Nanobody design against an ACT domain-containing protein from Alteromonadaceae

The surface covered by the binder was a mixed one: strands carrying polar, acidic and greasy side chains, flanked by a helix and by loops with exposed backbone. The target was an amino acid-binding ACT domain-containing protein, and the binder was a nanobody. Every structure and every outcome described here was computed by a model; none was measured in an experiment.

Target sequence: MTHTINLIAQSRPETMERVLRVVRHRGFALNAVEMKNCDQSNTVNIQLTVSGERPISNLEHQLKKLYDVTELELNSALSQSAVAMNA

Starting nanobody, the first baseline: QVKLQESGGGLVQPGESLTLSCAVSVRSGRIFSMGWYRQAPGKQREMVASIGSRVGPKYLDSVKGRFTVSRDNTKNTVKLQMNSLKPEDTAIYYCNAFINSGNSIDQYWGQGTQVTVSS

Co-folded model of the target and the binder:
């Protein structure tokens, strides 16, 4: 099935290559990638669209272990419910 | 609008401790991650600690074991406990948050709080 993953990482020369290597190594096809740099903090926002029949949690777990990755989230559009929150 | 309010900076002696606190106010969207950056004079801003809901705390190598980041989701507050402070920790410390507004995740900063460790 198709999954969307949003992640925030420290921007280093090898960061995108390592992210894509994990996607390939875990057996997911890459359907799309979007990248947006945040120059003030040397961070990058990456949105991955991937497909595969393996459990997405295997990919999520490995992406979380990358030392540059500070947060990630699966697209809640595939979940049962999403709630908008006020602060 | 997103507002970040820092507190807890100050002047201390080497070996002492400080606790920084940041309250994050979000009218629309949700907090994706929070953290702390610092900038010393003449240096680039660097990440000190980050904490997300799905990824646990990450730290700058030079502060591991001395600093602890924590998050109170009920108050949308992030704290940085800084122990065993050293002169090289002297910097302006900035609260940072990434906010997911639905279609984008954008970064927001506090005003900064000065931490000075006298040598």
């Amino acid at each position: 099935m198709t999954h969307t993953i949003n992640l925030i990482a420290q921007s280093r020369p090898e960061t995108m290559e390592r992210v894509l290597r994990v996607v390939r190594h875990r057996g997911f096809a890459l359907n799309a990638v979007e990248m947006k740099n945040c120059d003030q903090s040397n961070t990058v926002n990456i949105q991955l669209t991937v497909s595969g029949e393996r459990p997405i949690s295997n990919l999520e777990h490995q992406l979380k272990k990358l030392y540059d990755v500070t947060e990630l989230e699966l697209n809640s559009a595939l979940s049962q419910s999403a709630v908008a929150m006020n602060a | 609008q997103v507002k970040l309010q820092e507190s807890g900076g100050g002047l201390v002696q080497p070996g002492e401790s400080l606790t920084l606190s940041c309250a994050v106010s979000v009218r629309s969207g949700r907090i994706f991650s929070m953290g702390w950056y610092r900038q010393a004079p003449g240096k680039q801003r660097e990440m000190v600690a980050s904490i997300g809901s799905r990824v646990g705390p990450k730290y700058l190598d030079s502060v591991k074991g001395r600093f602890t980041v924590s998050r109170d989701n009920t108050k949308n507050t992030v704290k940085l406990q800084m122990n065993s402070l050293k002169p090289e920790d002297t910097a302006i410390y900035y609260c940072n948050a990434f906010i997911n507004s639905g279609n984008s995740i954008d970064q927001y900063w506090g005003q900064g709080t000065q931490v000075t460790v006298s040598s």

Numbering runs sequentially along each chain. In the starting model, the binder's CDR1 placed F32 against target residues N6, I8, E71, L72 and E73, while R30 formed a salt bridge with E73. CDR2 ran along target residues T70 and E71, and K58 hydrogen-bonded to the backbone of L66 and V69. CDR3 reached I8 and T43 through F98, N6 and N45 through I105, and S41 through Q107. Each design below was compared with the baseline of that moment.

1. The first design combined V55P in CDR2 with D106T in CDR3, and it ranked far lower than the baseline, which stayed in place. V55 had rested on target residues K64, T70 and E71, and its backbone had hydrogen-bonded to E71; D106 had formed a salt bridge with K36. The model gave no dependable placement for either new residue. Proline lacks the backbone N–H of other residues and threonine carries no charge, so either replacement may have done the harm.

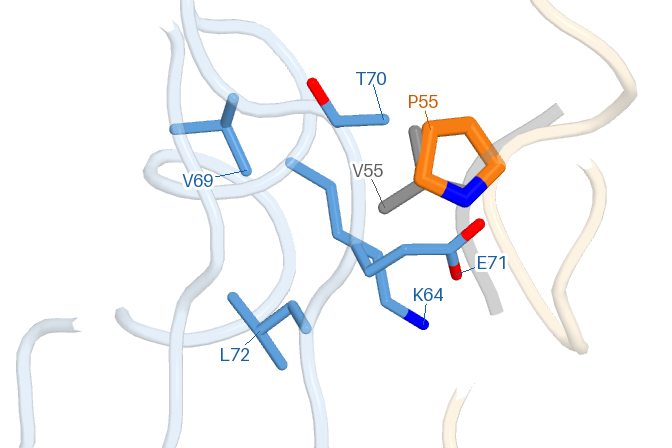
The V55P replacement, with the old side chain in gray, the new one in orange and target residues K64, V69, T70, E71 and L72 in blue. Dashes in these pictures mark polar contacts in a single prediction; only those that persist from model to model count as bonds in the text.

2. F32Y in CDR1 was paired with V55P. This design was predicted to be strongly deleterious, and the baseline was kept. F32 had lain against N6, I8, E71, L72 and E73 of the target, and V55 had made the contacts described above. Neither replacement was placed reliably. V55P was common to both designs so far, which casts suspicion on it, but the effect of the added tyrosine hydroxyl cannot be separated out.

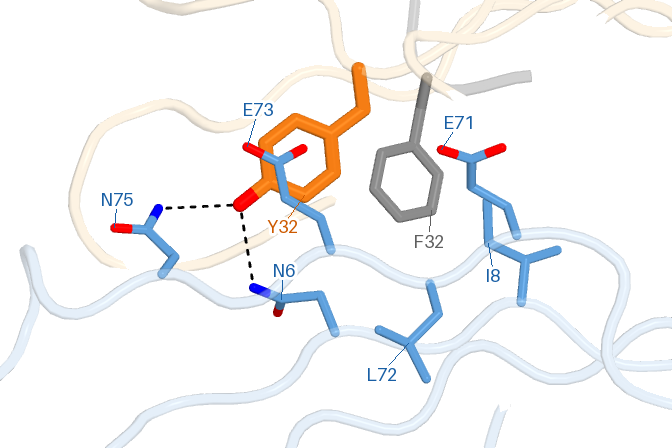
The F32Y replacement, shown with target residues N6, I8, E71, L72, E73 and N75.

3. S33R, a single replacement in CDR1, also ranked far lower, leaving the baseline unchanged. The small S33 had sat against target residue E71, and the model could not settle on a position for R33. Opposite charges might have suggested a good match with E71, so the likelier problem is size: a long side chain where a short one had fitted.

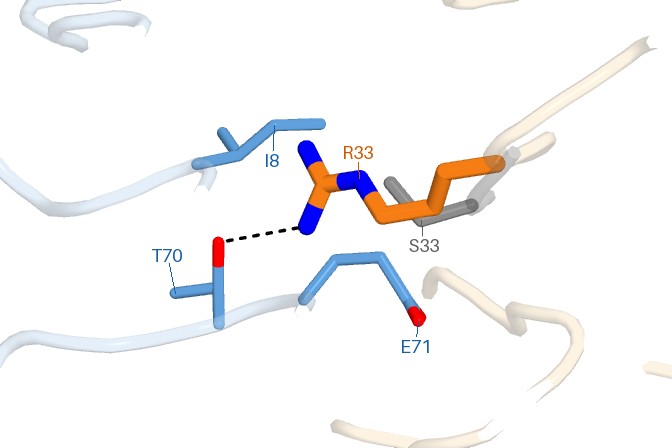
The S33R replacement, shown with target residues I8, T70 and E71.

4. G29L in CDR1 and Q107H in CDR3 came together, and the pair was predicted to be neutral; the baseline was retained. L29, like G29, made no lasting contact, and H107 kept the hydrogen bond to target residue S41. Elsewhere, R30 lost its salt bridge with E73 and F32 left N6 and I8, while S33 gained a hydrogen bond to E71 and R27 and I31 reached N86. These gains and losses may roughly have cancelled.

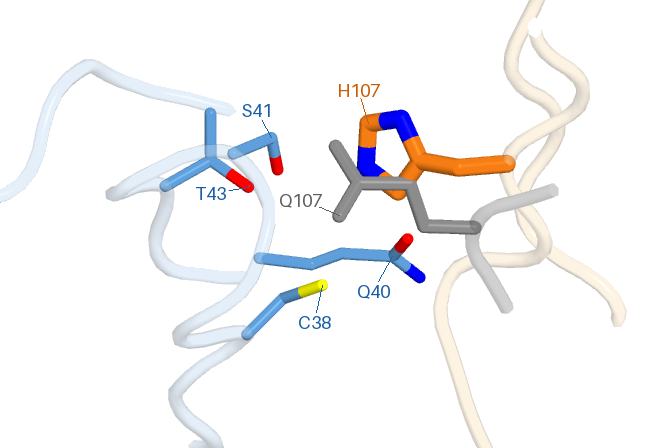
The Q107H replacement, shown with target residues C38, Q40, S41 and T43.

5. With R54N in CDR2 and N103T in CDR3, the design ranked higher and became the new baseline. R54 had formed a salt bridge with target residue E60 and touched E73. N54 gave those up, kept the backbone hydrogen bonds to K64 and E71, and added a side-chain hydrogen bond to the backbone of L72. T103 made only a light contact with L78. A compact polar side chain may suit position 54, though the lost salt bridge makes the gain hard to explain from contacts alone, and N103T may have contributed.

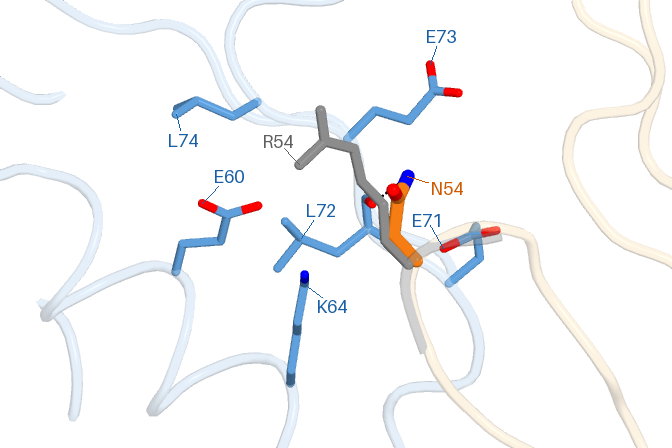
The R54N replacement, shown with target residues E60, K64, E71, L72, E73 and L74.

6. G52Y, alone in CDR2, was predicted to be strongly deleterious, so the baseline held. G52 had only grazed T70 and E71 of the target, and Y52 found no trustworthy position. The probable reason is bulk: a large aromatic ring replaced a residue with no side chain.

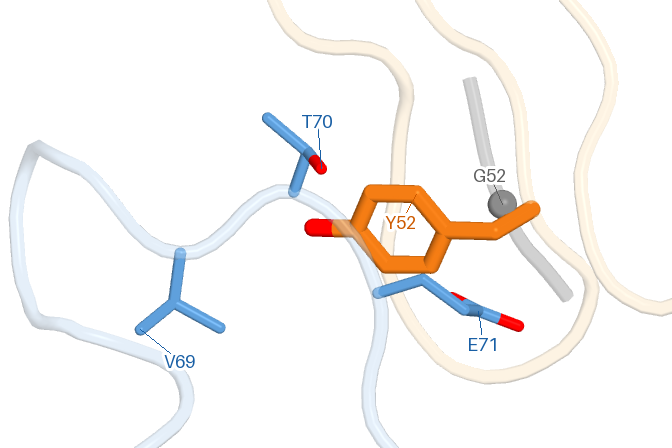
The G52Y replacement, shown with target residues V69, T70 and E71.

7. K58R in CDR2 and N100G in CDR3 left the predicted ranking about level, and the baseline was not replaced. K58 had hydrogen-bonded to the backbone of target residues L66 and V69; R58 did so to K64, L66, Y67 and V69, and also touched Y67 and T70. G100 lost faint contacts with E73 and L78. Meanwhile F32 moved off N6 and I8, and V55 exchanged K64 for V69. The richer bonding at 58 may have been offset by these losses.

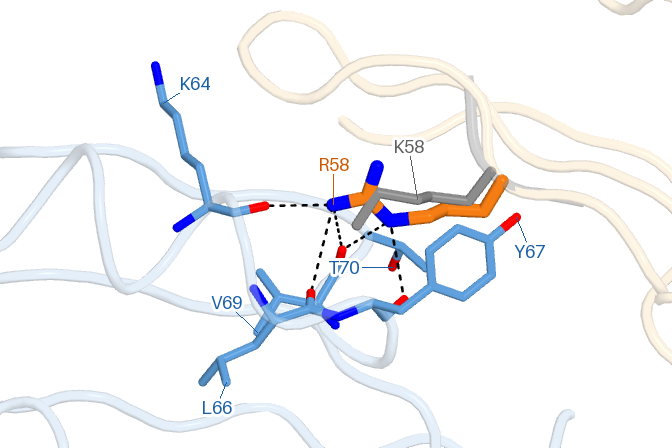
The K58R replacement, shown with target residues K64, L66, Y67, V69 and T70.

8. V55A and Y59F, both in CDR2, gave a weaker modelled interaction, and the baseline stayed. A55 kept the backbone hydrogen bond to target residue E71 but lost the side-chain contacts with K64, T70 and E71. F59 preserved the backbone hydrogen bond to Y67 that Y59 had made. The smaller side chain at 55 is therefore the likelier cause, although the two replacements were not tested apart.

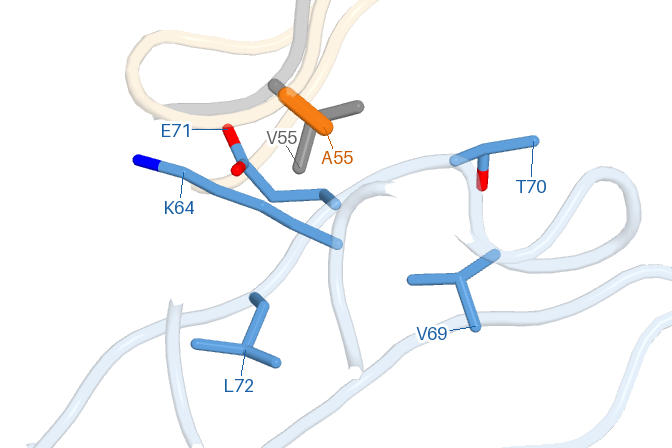
The V55A replacement, shown with target residues K64, V69, T70, E71 and L72.

9. N54G in CDR2, together with S104L in CDR3, ranked far lower and did not displace the baseline. N54 had bonded through its backbone to K64 and E71 and through its side chain to the backbone of L72, while S104 had brushed L78. Neither new residue was modelled with confidence. Glycine has no side chain to replace asparagine's hydrogen bond, but the larger, greasy L104 could equally be responsible.

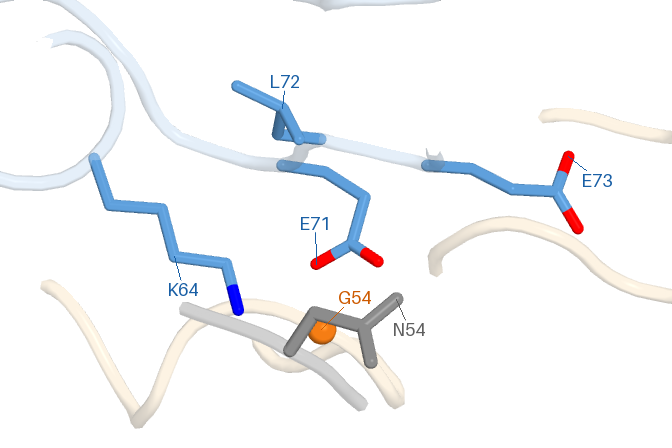
The N54G replacement, shown with target residues K64, E71, L72 and E73.

10. S33H in CDR1 and Q107N in CDR3 were predicted to be deleterious together; the baseline remained. H33 touched both T70 and E71, where S33 had touched only E71. N107 met C38 but lost the hydrogen bond to S41, perhaps because its side chain is shorter than glutamine's. V55 also lost its contact with K64 and its backbone hydrogen bond to E71. The separate effects remain unknown.

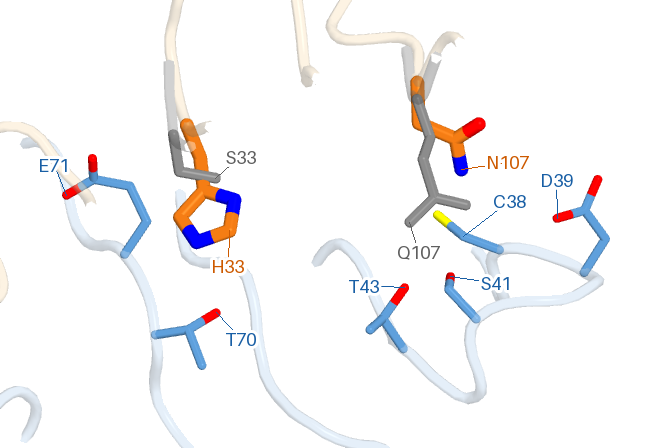
The Q107N and S33H replacements, shown with target residues C38, D39, S41, T43, T70 and E71.

11. N54K in CDR2 and I105W in CDR3 produced a design that ranked lower, and the baseline carried on. K54 kept the backbone hydrogen bonds to K64 and E71 but not the side-chain bond to the backbone of L72. W105 spread over N6, I8, E71, L72 and E73 and kept its backbone hydrogen bond to N45, but F32 lost N6 and I8. The large tryptophan may have taken over surface that F32 had been using.

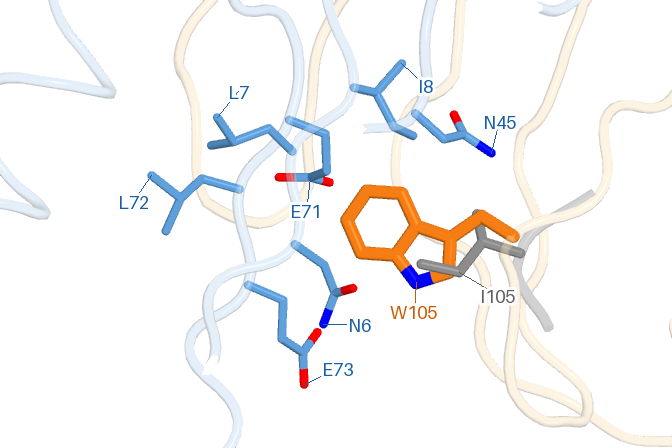
The I105W replacement, shown with target residues N6, L7, I8, N45, E71, L72 and E73.

12. S104D and I105F, neighbors in CDR3, were predicted to be neutral, so the baseline was unchanged. D104 lost the faint touch on L78. I105 had rested on N6 and L78 and hydrogen-bonded through its backbone to N45; F105 gave up all of this and met M85 instead. S33, through its backbone, and S53 gained hydrogen bonds to E71. The contacts do not clearly show why so large a rearrangement cost so little.

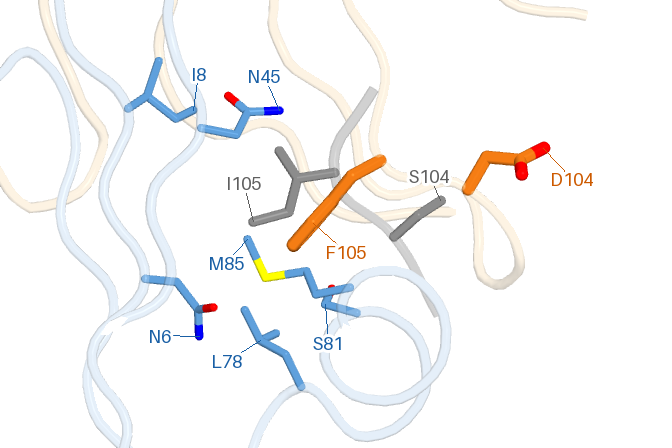
The I105F and S104D replacements, shown with target residues N6, I8, N45, L78, S81 and M85.

13. G52S in CDR2 and G102S in CDR3 yielded a lower rank, and the baseline was kept. S52 gained hydrogen bonds to E71 and to the backbone of T70. S102, however, lost the backbone-to-backbone hydrogen bond that G102 had shared with S79, and N54 and V55 lost their backbone hydrogen bonds to E71. Even a small added side chain may have disturbed these close backbone contacts, at one position or both.

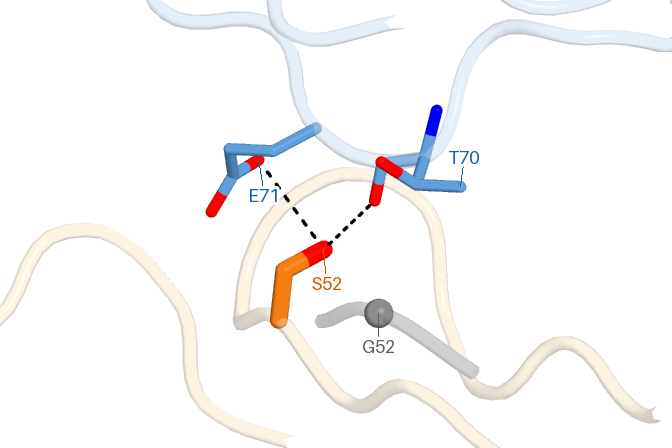
The G52S replacement, shown with target residues T70 and E71.

14. Q107E, a lone replacement in CDR3, ranked higher and became the new baseline. E107 kept the hydrogen bond to target residue S41 and added contact with C38. Against that, V55 lost its contact with K64, and K58 its bond to the backbone of L66. The benefit can be assigned to this replacement, but the contacts show no charged partner for the new negative charge, so its origin is only partly explained.

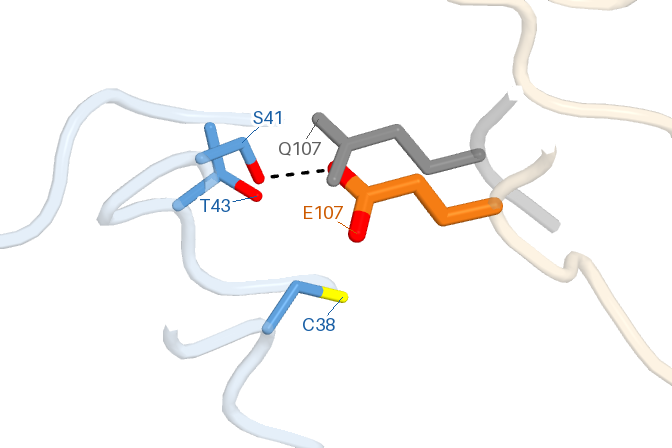
The Q107E replacement, shown with target residues C38, S41 and T43.

15. K58G in CDR2 and F98L in CDR3 were predicted to be strongly deleterious, and the baseline stood. K58 had hydrogen-bonded to the backbone of Y67 and V69; G58, with no side chain, made no steady contact. F98 had rested on I8 and C38, whereas L98 kept only I8. I105 also lost its backbone hydrogen bond to N45. Losing the lysine side chain probably mattered, but the share due to F98L is unknown.

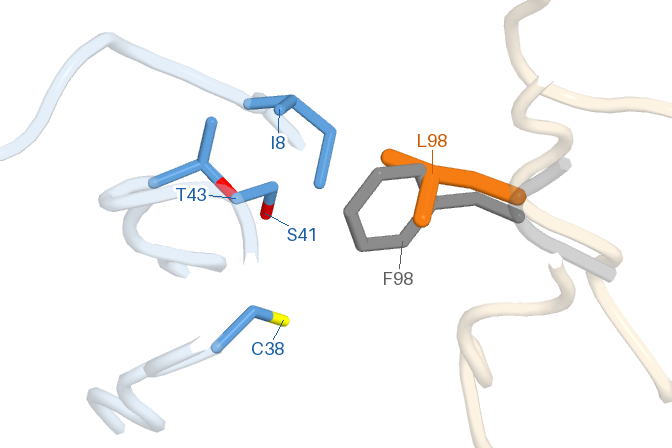
The F98L replacement, shown with target residues I8, C38, S41 and T43.

16. P57T and K58R, adjacent in CDR2, strengthened the modelled interaction, and this design became the new baseline. Position 57 made no steady contact before or after. R58 hydrogen-bonded to the backbone of K64, L66, Y67 and V69 and touched T70, a wider reach than K58 had. Arginine's larger polar head group probably helped, but K58R had been neutral alongside N100G, so P57T cannot be dismissed.

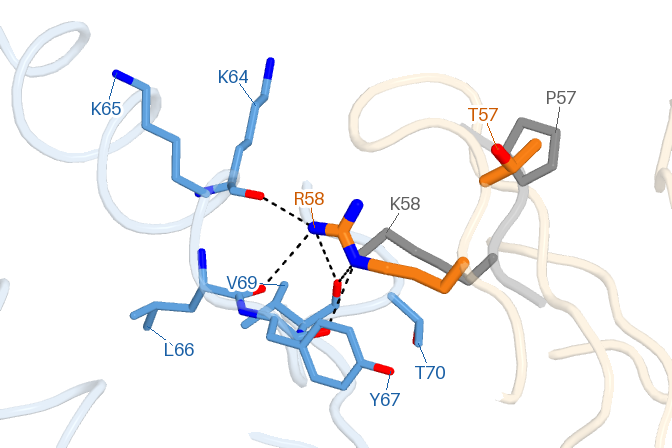
The K58R and P57T replacements, shown with target residues K64, K65, L66, Y67, V69 and T70.

17. G56Y and R58V, again in CDR2, ranked far lower, and the baseline was retained. Y56 lay against V69, and V58 still touched T70 but made none of R58's hydrogen bonds to the target backbone. The whole binder shifted: S53 and N100 gained hydrogen bonds to E71 and E73, while F32 lost L72 and S50 lost T70. Valine cannot form side-chain hydrogen bonds, a likely part of the loss, though the bulky Y56 may have added to it.

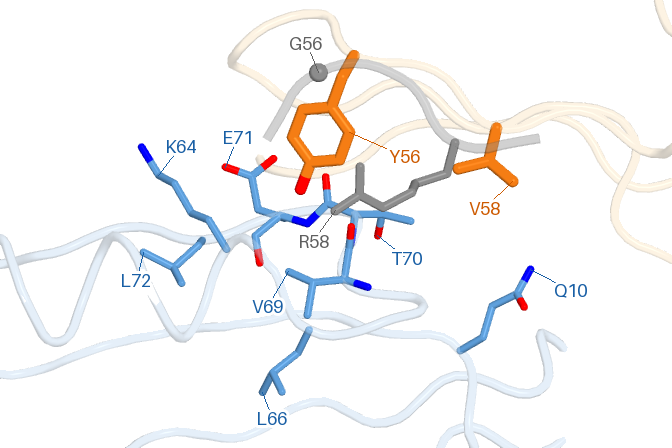
The R58V and G56Y replacements, shown with target residues Q10, K64, L66, V69, T70, E71 and L72.

The overall best was therefore the design from paragraph 16, which carried R54N, P57T, K58R, N103T and Q107E. It was predicted to rank far higher than the starting nanobody, with moderate confidence in its modelled interface.

Final nanobody: QVKLQESGGGLVQPGESLTLSCAVSVRSGRIFSMGWYRQAPGKQREMVASIGSNVGTRYLDSVKGRFTVSRDNTKNTVKLQMNSLKPEDTAIYYCNAFINSGTSIDEYWGQGTQVTVSS

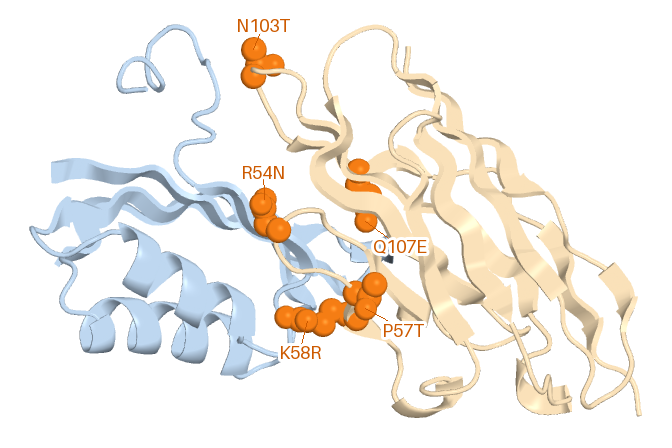
The whole final complex, with the target in pale blue, the binder in pale orange and the side chains that differ from the start as orange spheres.

What this target wants from a binder, as far as the predictions go, is close contact along T70 and E71 and a side chain that can hydrogen-bond to the exposed backbone from K64 to V69. Position 58 filled the second role: the predictions favored a long, positively charged residue, with arginine making the broadest contacts, and disfavored designs with glycine or valine there. At 55, valine did better than designs carrying alanine or proline, which points to a medium-sized greasy side chain with its backbone free to bond to E71.

Small residues were favored where the binder ran close to the target. Arginine at 33 and tyrosine at 52 each failed alone in the model, and serine at 52 and 102 fared worse as a pair. Position 54 seemed to suit asparagine, since designs with arginine, lysine or glycine ranked lower, though always with a second change. At 107, glutamate had the clearest support because it was tested alone; histidine and asparagine brought no gain in their pairs.

Greasy contacts completed the interface. F32 covered N6, I8 and L72, F98 covered I8 and C38, and I105 rested on N6 and L78. The predictions gave no reason to change them, but every replacement at these positions came with another, so their individual worth is uncertain. The salt bridge from R30 to E73 was present in the final model, but no replacement at R30 was tried. The main things to avoid are bulk beside T70 and E71, and the loss of the side chain that bonds to the K64–V69 backbone.